Engineer: The target is a SmpA/OmlA domain-containing lipoprotein from Gammaproteobacteria, possibly just one domain of it: MRLEQRITDLENRVTALERLLEETNAKDRWKDPILWRRIKREMSSDDIQKLLGKPARIEQQIFTSWYYHPSSKLHSYVWFDEGKVLGWEVPD

The starting binder is a nanobody: QVQLVESGGGLVQPGGSLRLSCAASGFTLEDFYNYWVRQAPGKGPEWLSHMNSDGGTTKYTDSVKGRFTISRDNAKNTLYLQMNSLKPDDTAVYYCVAGNPYSPHDIYWGQGTQVTVSS

A model of the two together, with the target as the first chain:
Amino acid sequence: MRLEQRITDLENRVTALERLLEETNAKDRWKDPILWRRIKREMSSDDIQKLLGKPARIEQQIFTSWYYHPSSKLHSYVWFDEGKVLGWEVPD
Amino acid sequence: QVQLVESGGGLVQPGGSLRLSCAASGFTLEDFYNYWVRQAPGKGPEWLSHMNSDGGTTKYTDSVKGRFTISRDNAKNTLYLQMNSLKPDDTAVYYCVAGNPYSPHDIYWGQGTQVTVSS
């Protein structure tokens, strides 16, 4: 195997490991209270998904609410008006 | 005690007009998102119009756009729906709804007022 091919293989393996680490960490982002301090009104739902990860539940009533806690509706959620953040309740 | 009370409903001929009122007590309408919702017999609720807490953003569903106008008098803590060019399909119970943008579980409903559009 030529040196150039060995470098490319290592770079591909590093990239794959970085993606796996990102996926593993994404499911736990909402538990980090520091990340919730970065939320601002008018952020898009895409911005929130990049910041906190995918919610556990979505409820659409008057507002669209994204709940991150598996069972509680009292904390760890963000709500939107037409895809723009109105407010949020931080984790306990 | 929180309350929303609708009034101004009634019987009107096609092409006529009505103005609905929704008087709020126990909270300030301006701090909430305010909605008009109607429910015709045997149908699900239809969200017609709303006004945001930031002082005047208004939106309308296509079926009433251009015919209905939502407004609010903050001094009277009262929401209005001006309904023009009424059609038989507008026959329904009309509800006033208020939702707190800072606490999405705080949703208040009025008891409704009947509007009947018939010859």
């Amino acid at each position: 195997m030529r040196l150039e091919q060995r470098i490319t293989d290592l770079e591909n393996r590093v990239t794959a490991l970085e993606r796996l680490l990102e996926e593993t960490n994404a499911k736990d982002r909402w538990k980090d209270p520091i990340l919730w301090r970065r939320i601002k009104r008018e952020m898009s739902s895409d911005d929130i998904q990049k910041l906190l990860g995918k919610p556990a539940r979505i409820e659409q009533q008057i507002f669209t609410s994204w709940y991150y806690h598996p069972s509680s509706k009292l904390h760890s959620y963000v709500w939107f008006d037409e895809g723009k953040v109105l407010g949020w309740e931080v984790p306990d | 005690q929180v309350q929303l009370v609708e009034s101004g409903g009634g019987l009107v001929q096609p092409g006529g007009s009505l103005r609905l009122s929704c008087a709020a007590s126990g909270f300030t309408l301006e701090d909430f998102y305010n909605y008009w919702v109607r429910q015709a017999p045997g149908k699900g609720p239809e969200w017609l119009s709303h006004m945001n807490s930031d002082g005047g953003t208004t939106k309308y569903t296509d079926s009433v756009k251009g015919r209905f106008t939502i407004s609010r008098d903050n001094a009277k803590n009262t929401l209005y729906l001006q309904m023009n060019s009424l059609k038989p399909d507008d026959t329904a119970v009309y509800y006033c709804v208020a939702g707190n943008p800072y606490s999405p579980h705080d949703i208040y409903w009025g008891q409704g007022t009947q509007v009947t559009v018939s010859s």

Which site are we considering?

Analyst: A patch of strands bearing target Y67, Y77, W79, D81 and L86, with R41, I62, F63, K73 and E82 in loops. Numbering is sequential along each chain, not by antibody convention. All structures and outcomes here are computed, with no experimental confirmation.

Engineer: Suppose the nanobody carries S103N+I107V, in its third binding loop, CDR3. Does it become a poorer binder?

Analyst: The starting design has no reliable pose, so the old contacts are unknown. The prediction is a better binder, and this becomes the working design. N103 grazes target W79, and V107 rests against target I62. The smaller valine may fit that hydrophobic spot better, but neither substitution can be credited alone.

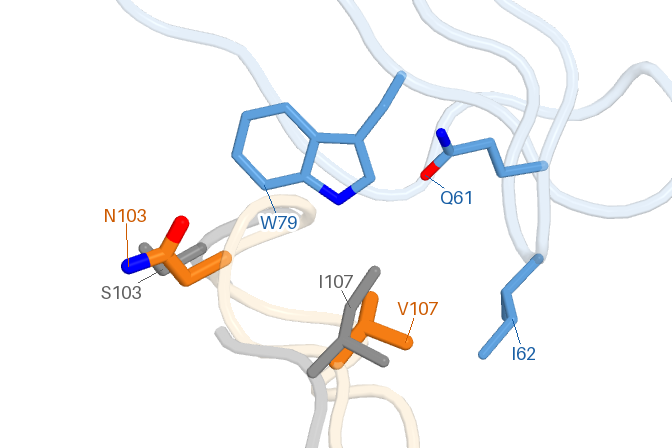
S103N+I107V near target I62 and W79, with old side chains gray, new ones orange and target residues blue. These views use one predicted model apiece and draw its polar contacts as dashes; some don't hold up in repeat predictions, and the text doesn't count them.

Engineer: What's the verdict on Y33R+V107P?

Analyst: Y33, in CDR1, lies against target F63 and D81, while V107 meets target I62. Very unfavorable: predicted binding is far weaker. No dependable pose remains, perhaps because arginine cannot replace the aromatic packing, though proline may contribute.

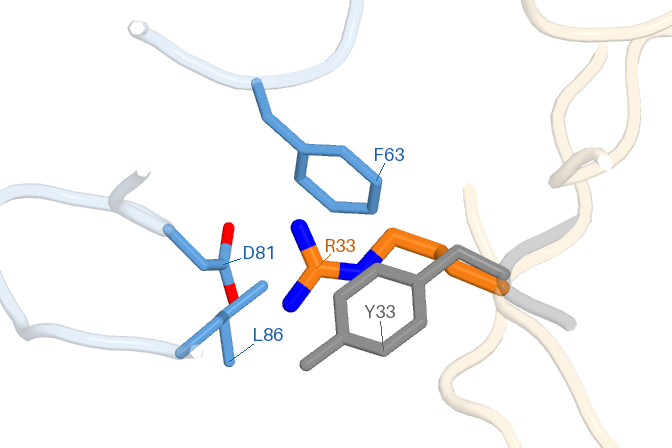
Y33R overlaid on the earlier pose, near target F63, D81 and L86.

Engineer: Does P104L outperform the working design?

Analyst: P104, in CDR3, nestles against target Y77 and W79. The variant is predicted to underperform badly, with no clear placement. Proline's compact ring probably both suits those aromatic faces and holds the loop in shape.

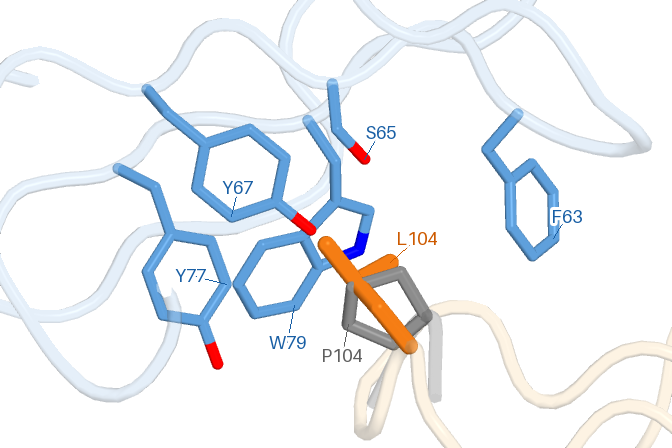
P104L overlaid on the earlier pose, near target Y77 and W79.

Engineer: If G99P+Y102W+P104S+H105N is the only difference, does binding stay the same?

Analyst: All lie in CDR3. G99 brushes target I62 and F63, Y102 leans on target R41, P104 meets the aromatic pair, and H105 skims target Y67, K73 and Y77. Computed binding drops sharply, and the pose becomes uncertain. Removing one proline and adding another may reshape the loop, but no single cause is isolated.

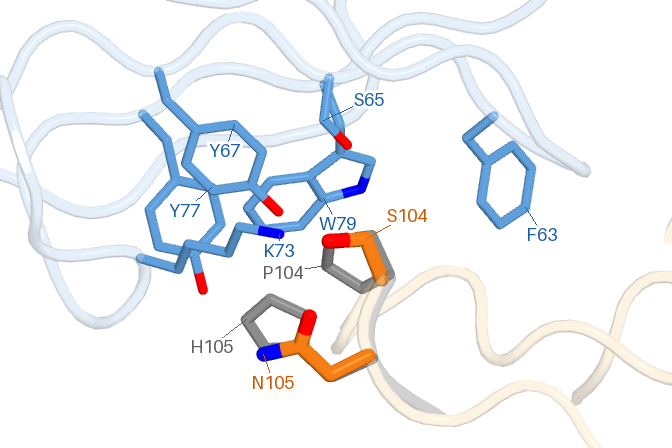
P104S+H105N overlaid on the earlier pose, near target Y67, K73, Y77 and W79.

Engineer: If the working design acquires H50F+G99N, which way does binding move?

Analyst: H50, in CDR2, just reaches target E82, and G99 sits by target I62 and F63. Steeply downward, the prediction says, with no trustworthy pose. Phenylalanine offers an acid no polar partner, and asparagine may crowd the glycine's space; either could matter.

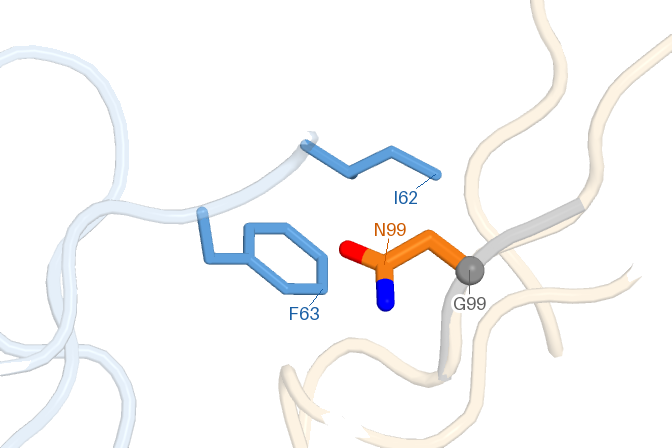
G99N overlaid on the earlier pose, near target I62 and F63.

Engineer: Suppose Y35L+P101T+Y102D+V107P is present. Is the binder poorer?

Analyst: Y35, in CDR1, and V107 both contact target I62. The P101 backbone hydrogen-bonds to target W79, and Y102 meets target R41. Yes, it is predicted to be far poorer, and it finds no settled position. Disturbing so many contacts together plausibly undoes the fit.

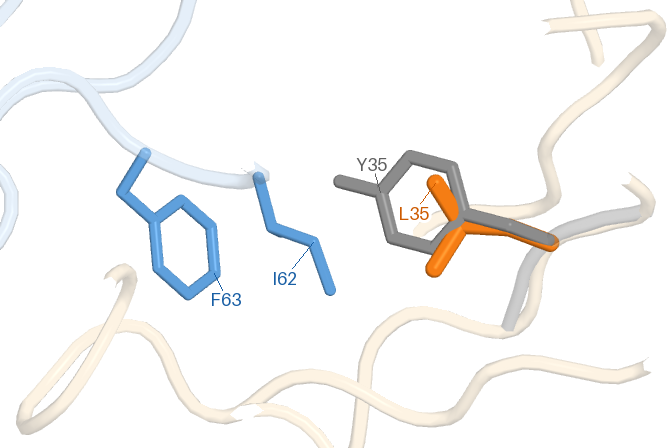
Y35L overlaid on the earlier pose, near target I62 and F63.

Engineer: What's the binding verdict on Y102F?

Analyst: Y102 rests on target R41. Indifferent: no real predicted change, so tyrosine stays. F102 lightly touches target R41 and W79, which suggests the hydroxyl is dispensable.

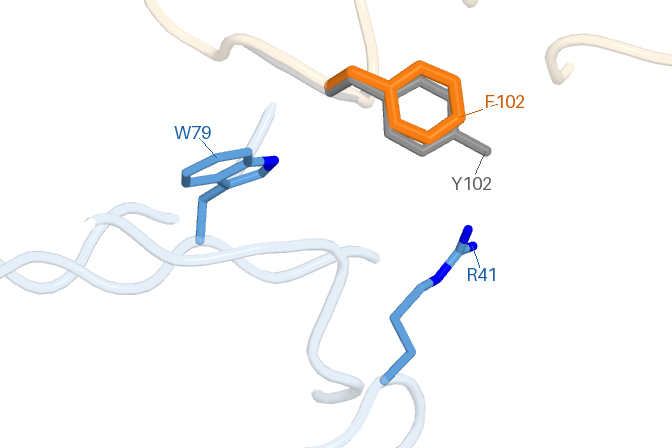
Y102F beside target R41 and W79.

Engineer: Is it fair to say G99Y outperforms the working design?

Analyst: G99 makes only glancing contact with target I62 and F63. No, modelled binding is far worse, with no reliable pose. Glycine may provide clearance or a backbone shape that tyrosine cannot, so light contact need not mean spare room.

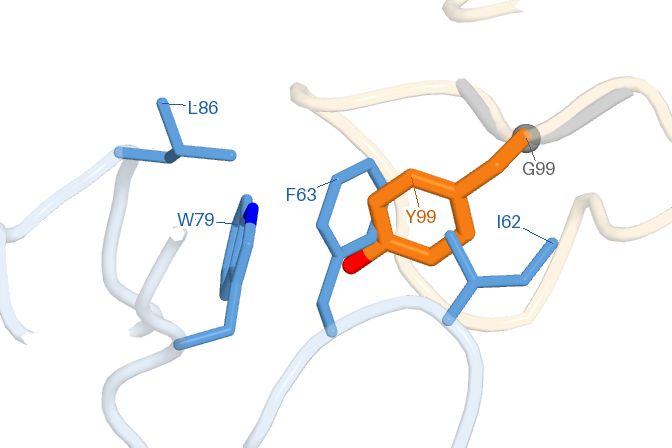
G99Y overlaid on the earlier pose, near target I62, F63, W79 and L86.

Engineer: With Y33I alone, does binding remain the same?

Analyst: Y33 presses against target F63 and D81. No, it is expected to decrease greatly. The placement becomes uncertain, suggesting that a branched hydrophobic group cannot stand in for tyrosine's flat ring and polar tip.

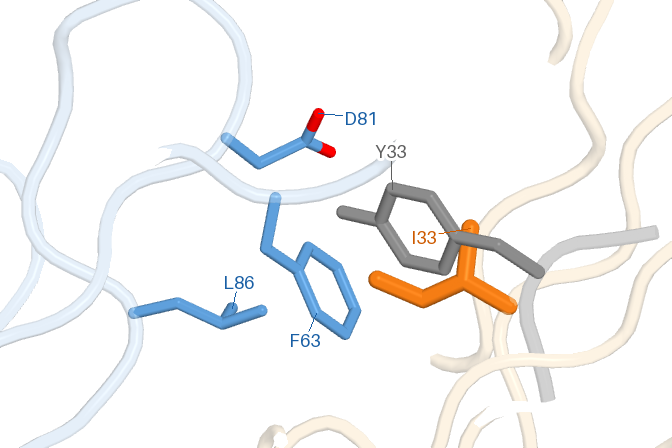
Y33I beside target F63, D81 and L86.

Engineer: Which direction does G99L+N103Y take binding?

Analyst: Both old contacts are faint, G99 with target I62 and F63, and N103 with target W79. Far downward in the prediction, leaving no credible pose. That fits a need for glycine at binder position 99, although the bulky Y103 could also interfere.

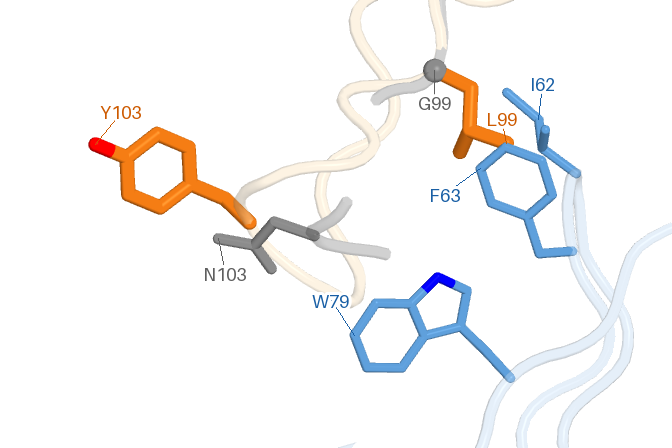
G99L+N103Y overlaid on the earlier pose, near target I62, F63 and W79.

Engineer: Suppose H50K is present. Does that make a poorer binder?

Analyst: H50 scarcely reaches target E82. No, the prediction is a far better one, and it becomes the working design. K50 forms salt bridges with target D81 and E82. Lysine is longer than histidine and more reliably positive, which likely suits this acidic pair.

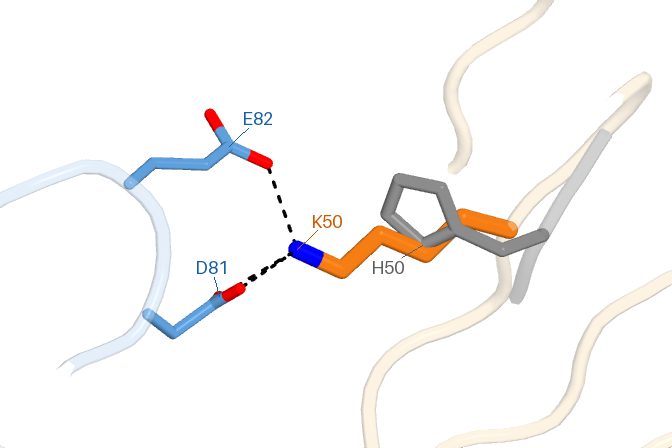
H50K beside target D81 and E82.

Engineer: What's the verdict on Y35F?

Analyst: Y35 sits against target I62. Predicted binding is essentially unchanged, so the substitution is not carried forward. F35 keeps that contact, suggesting the ring is what matters. Binder Y33 gains a hydrogen bond to target D81, without evident benefit.

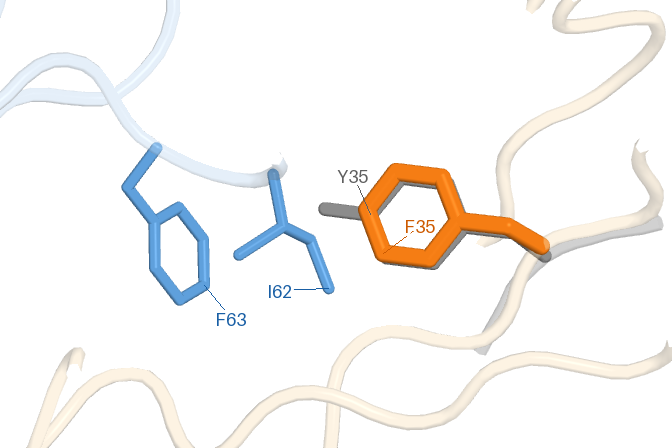
Y35F beside target I62 and F63.

Engineer: Does F32Y+Y35F+D54F+G55D outperform the working design?

Analyst: Y35 contacts target I62, while F32 in CDR1 and D54 and G55 in CDR2 have no consistent target partner. Yes, it is predicted to bind better and becomes the working design. F54 now lies against target R41, F35 stays on target I62, and binder Y33 hydrogen-bonds to target D81. Y32 and D55 make no lasting contact. An aromatic ring against arginine's flat charged group could explain the gain, but only Y35F has been isolated, and it is neutral.

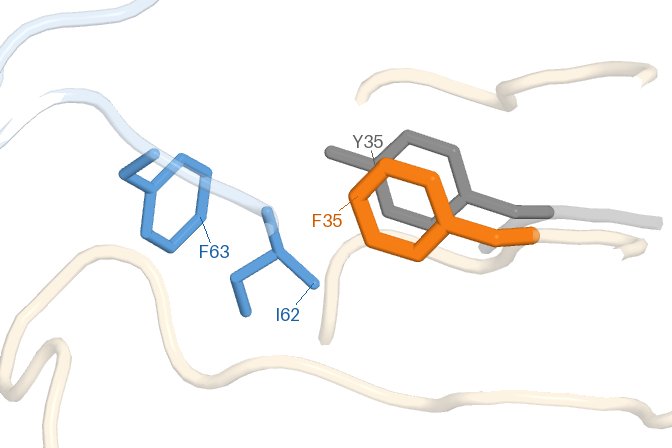
Y35F within the combined variant, beside target I62 and F63.

Engineer: If Y102W+V107P is the only difference, does binding hold steady?

Analyst: Y102 now only brushes target R41 and W79, and V107 rests on target I62. No, computed binding decreases. W102 settles against target R41 and P107 still meets target I62, so the contacts don't explain the loss.

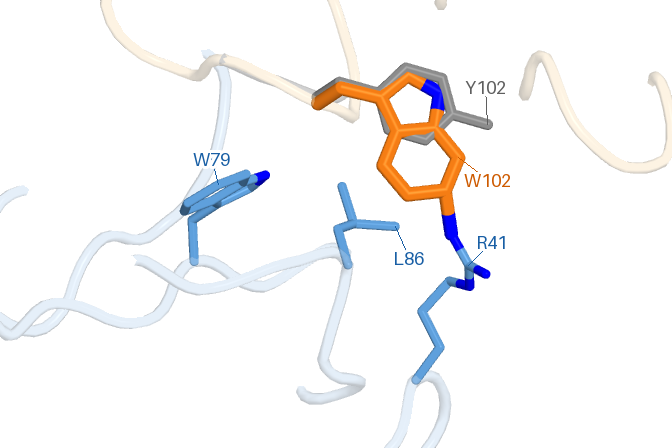
Y102W beside target R41, W79 and L86.

Engineer: Where does binding move with Y33L+N52R+F54Y+Y102F?

Analyst: Y33 contacts target F63, D81 and L86, hydrogen-bonding to that aspartate. N52, in CDR2, grazes target D81, F54 leans on target R41, and Y102 skims target R41 and W79. Predicted binding falls a long way. R52 forms salt bridges with target D81 and E82, binder P104 gains target F63, and F102 keeps the light contacts. However, L33 retains only target F63, and Y54 has no stable partner. The added charge pairs apparently cannot offset those losses, and the earlier Y33I result makes Y33L a suspect.

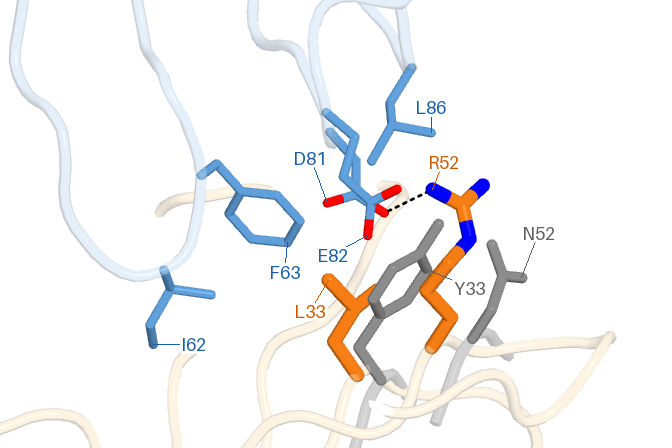
Y33L+N52R beside target F63, D81, E82 and L86.

Engineer: Suppose the design carries P101G. Is it a poorer binder?

Analyst: P101, in CDR3, hydrogen-bonds through its backbone to target W79. Yes, a far poorer one by prediction. G101 keeps that bond, but binder F54 loses its packing against target R41. Glycine may loosen a loop that proline stiffens, with effects elsewhere in the interface.

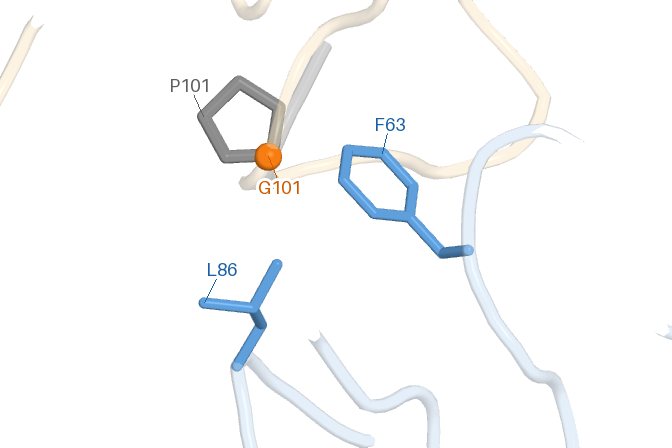
P101G beside target F63 and L86.

Engineer: Which design is best overall?

Analyst: The one carrying F32Y+Y35F+H50K+D54F+G55D+S103N+I107V. It is predicted to bind far better than the start, with moderate confidence in its interface: QVQLVESGGGLVQPGGSLRLSCAASGFTLEDYYNFWVRQAPGKGPEWLSKMNSFDGTTKYTDSVKGRFTISRDNAKNTLYLQMNSLKPDDTAVYYCVAGNPYNPHDVYWGQGTQVTVSS

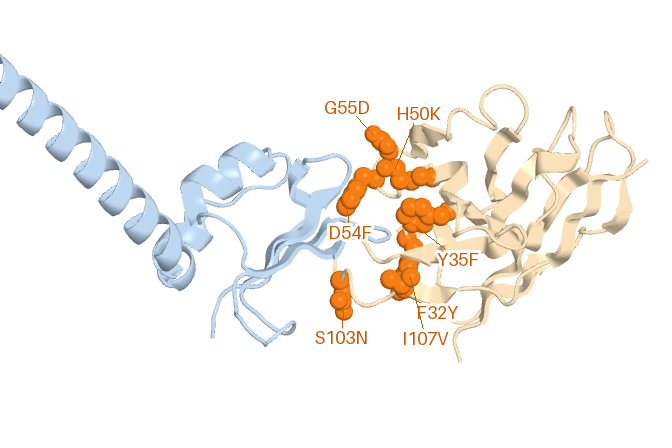
The final complex, with the target pale blue, the binder pale orange and side chains that differ from the start as orange spheres.

Engineer: What does this target want from a binder?

Analyst: The predictions favor positive charge facing target D81 and E82: binder K50 bridges both, and K59 pairs with the glutamate. They favor tyrosine at binder position 33, packing against target F63 and L86 while hydrogen-bonding to target D81. Target I62 takes hydrophobic partners in binder F35, V107 and framework W47, and target R41 appears to suit the ring of binder F54.

In CDR3, they favor proline at 101, whose backbone bonds to target W79, and at 104, against target Y77 and W79. Binder H105 adds a hydrogen bond to target Y67 and packing against target Y77. Binder positions 35 and 102 accept either tyrosine or phenylalanine.

They argue against enlarging binder G99, replacing either of those prolines, or giving up the aromatic side chain at 33, even with new salt bridges nearby. Every variant with V107P also fares worse in the predictions, though that substitution never appears alone.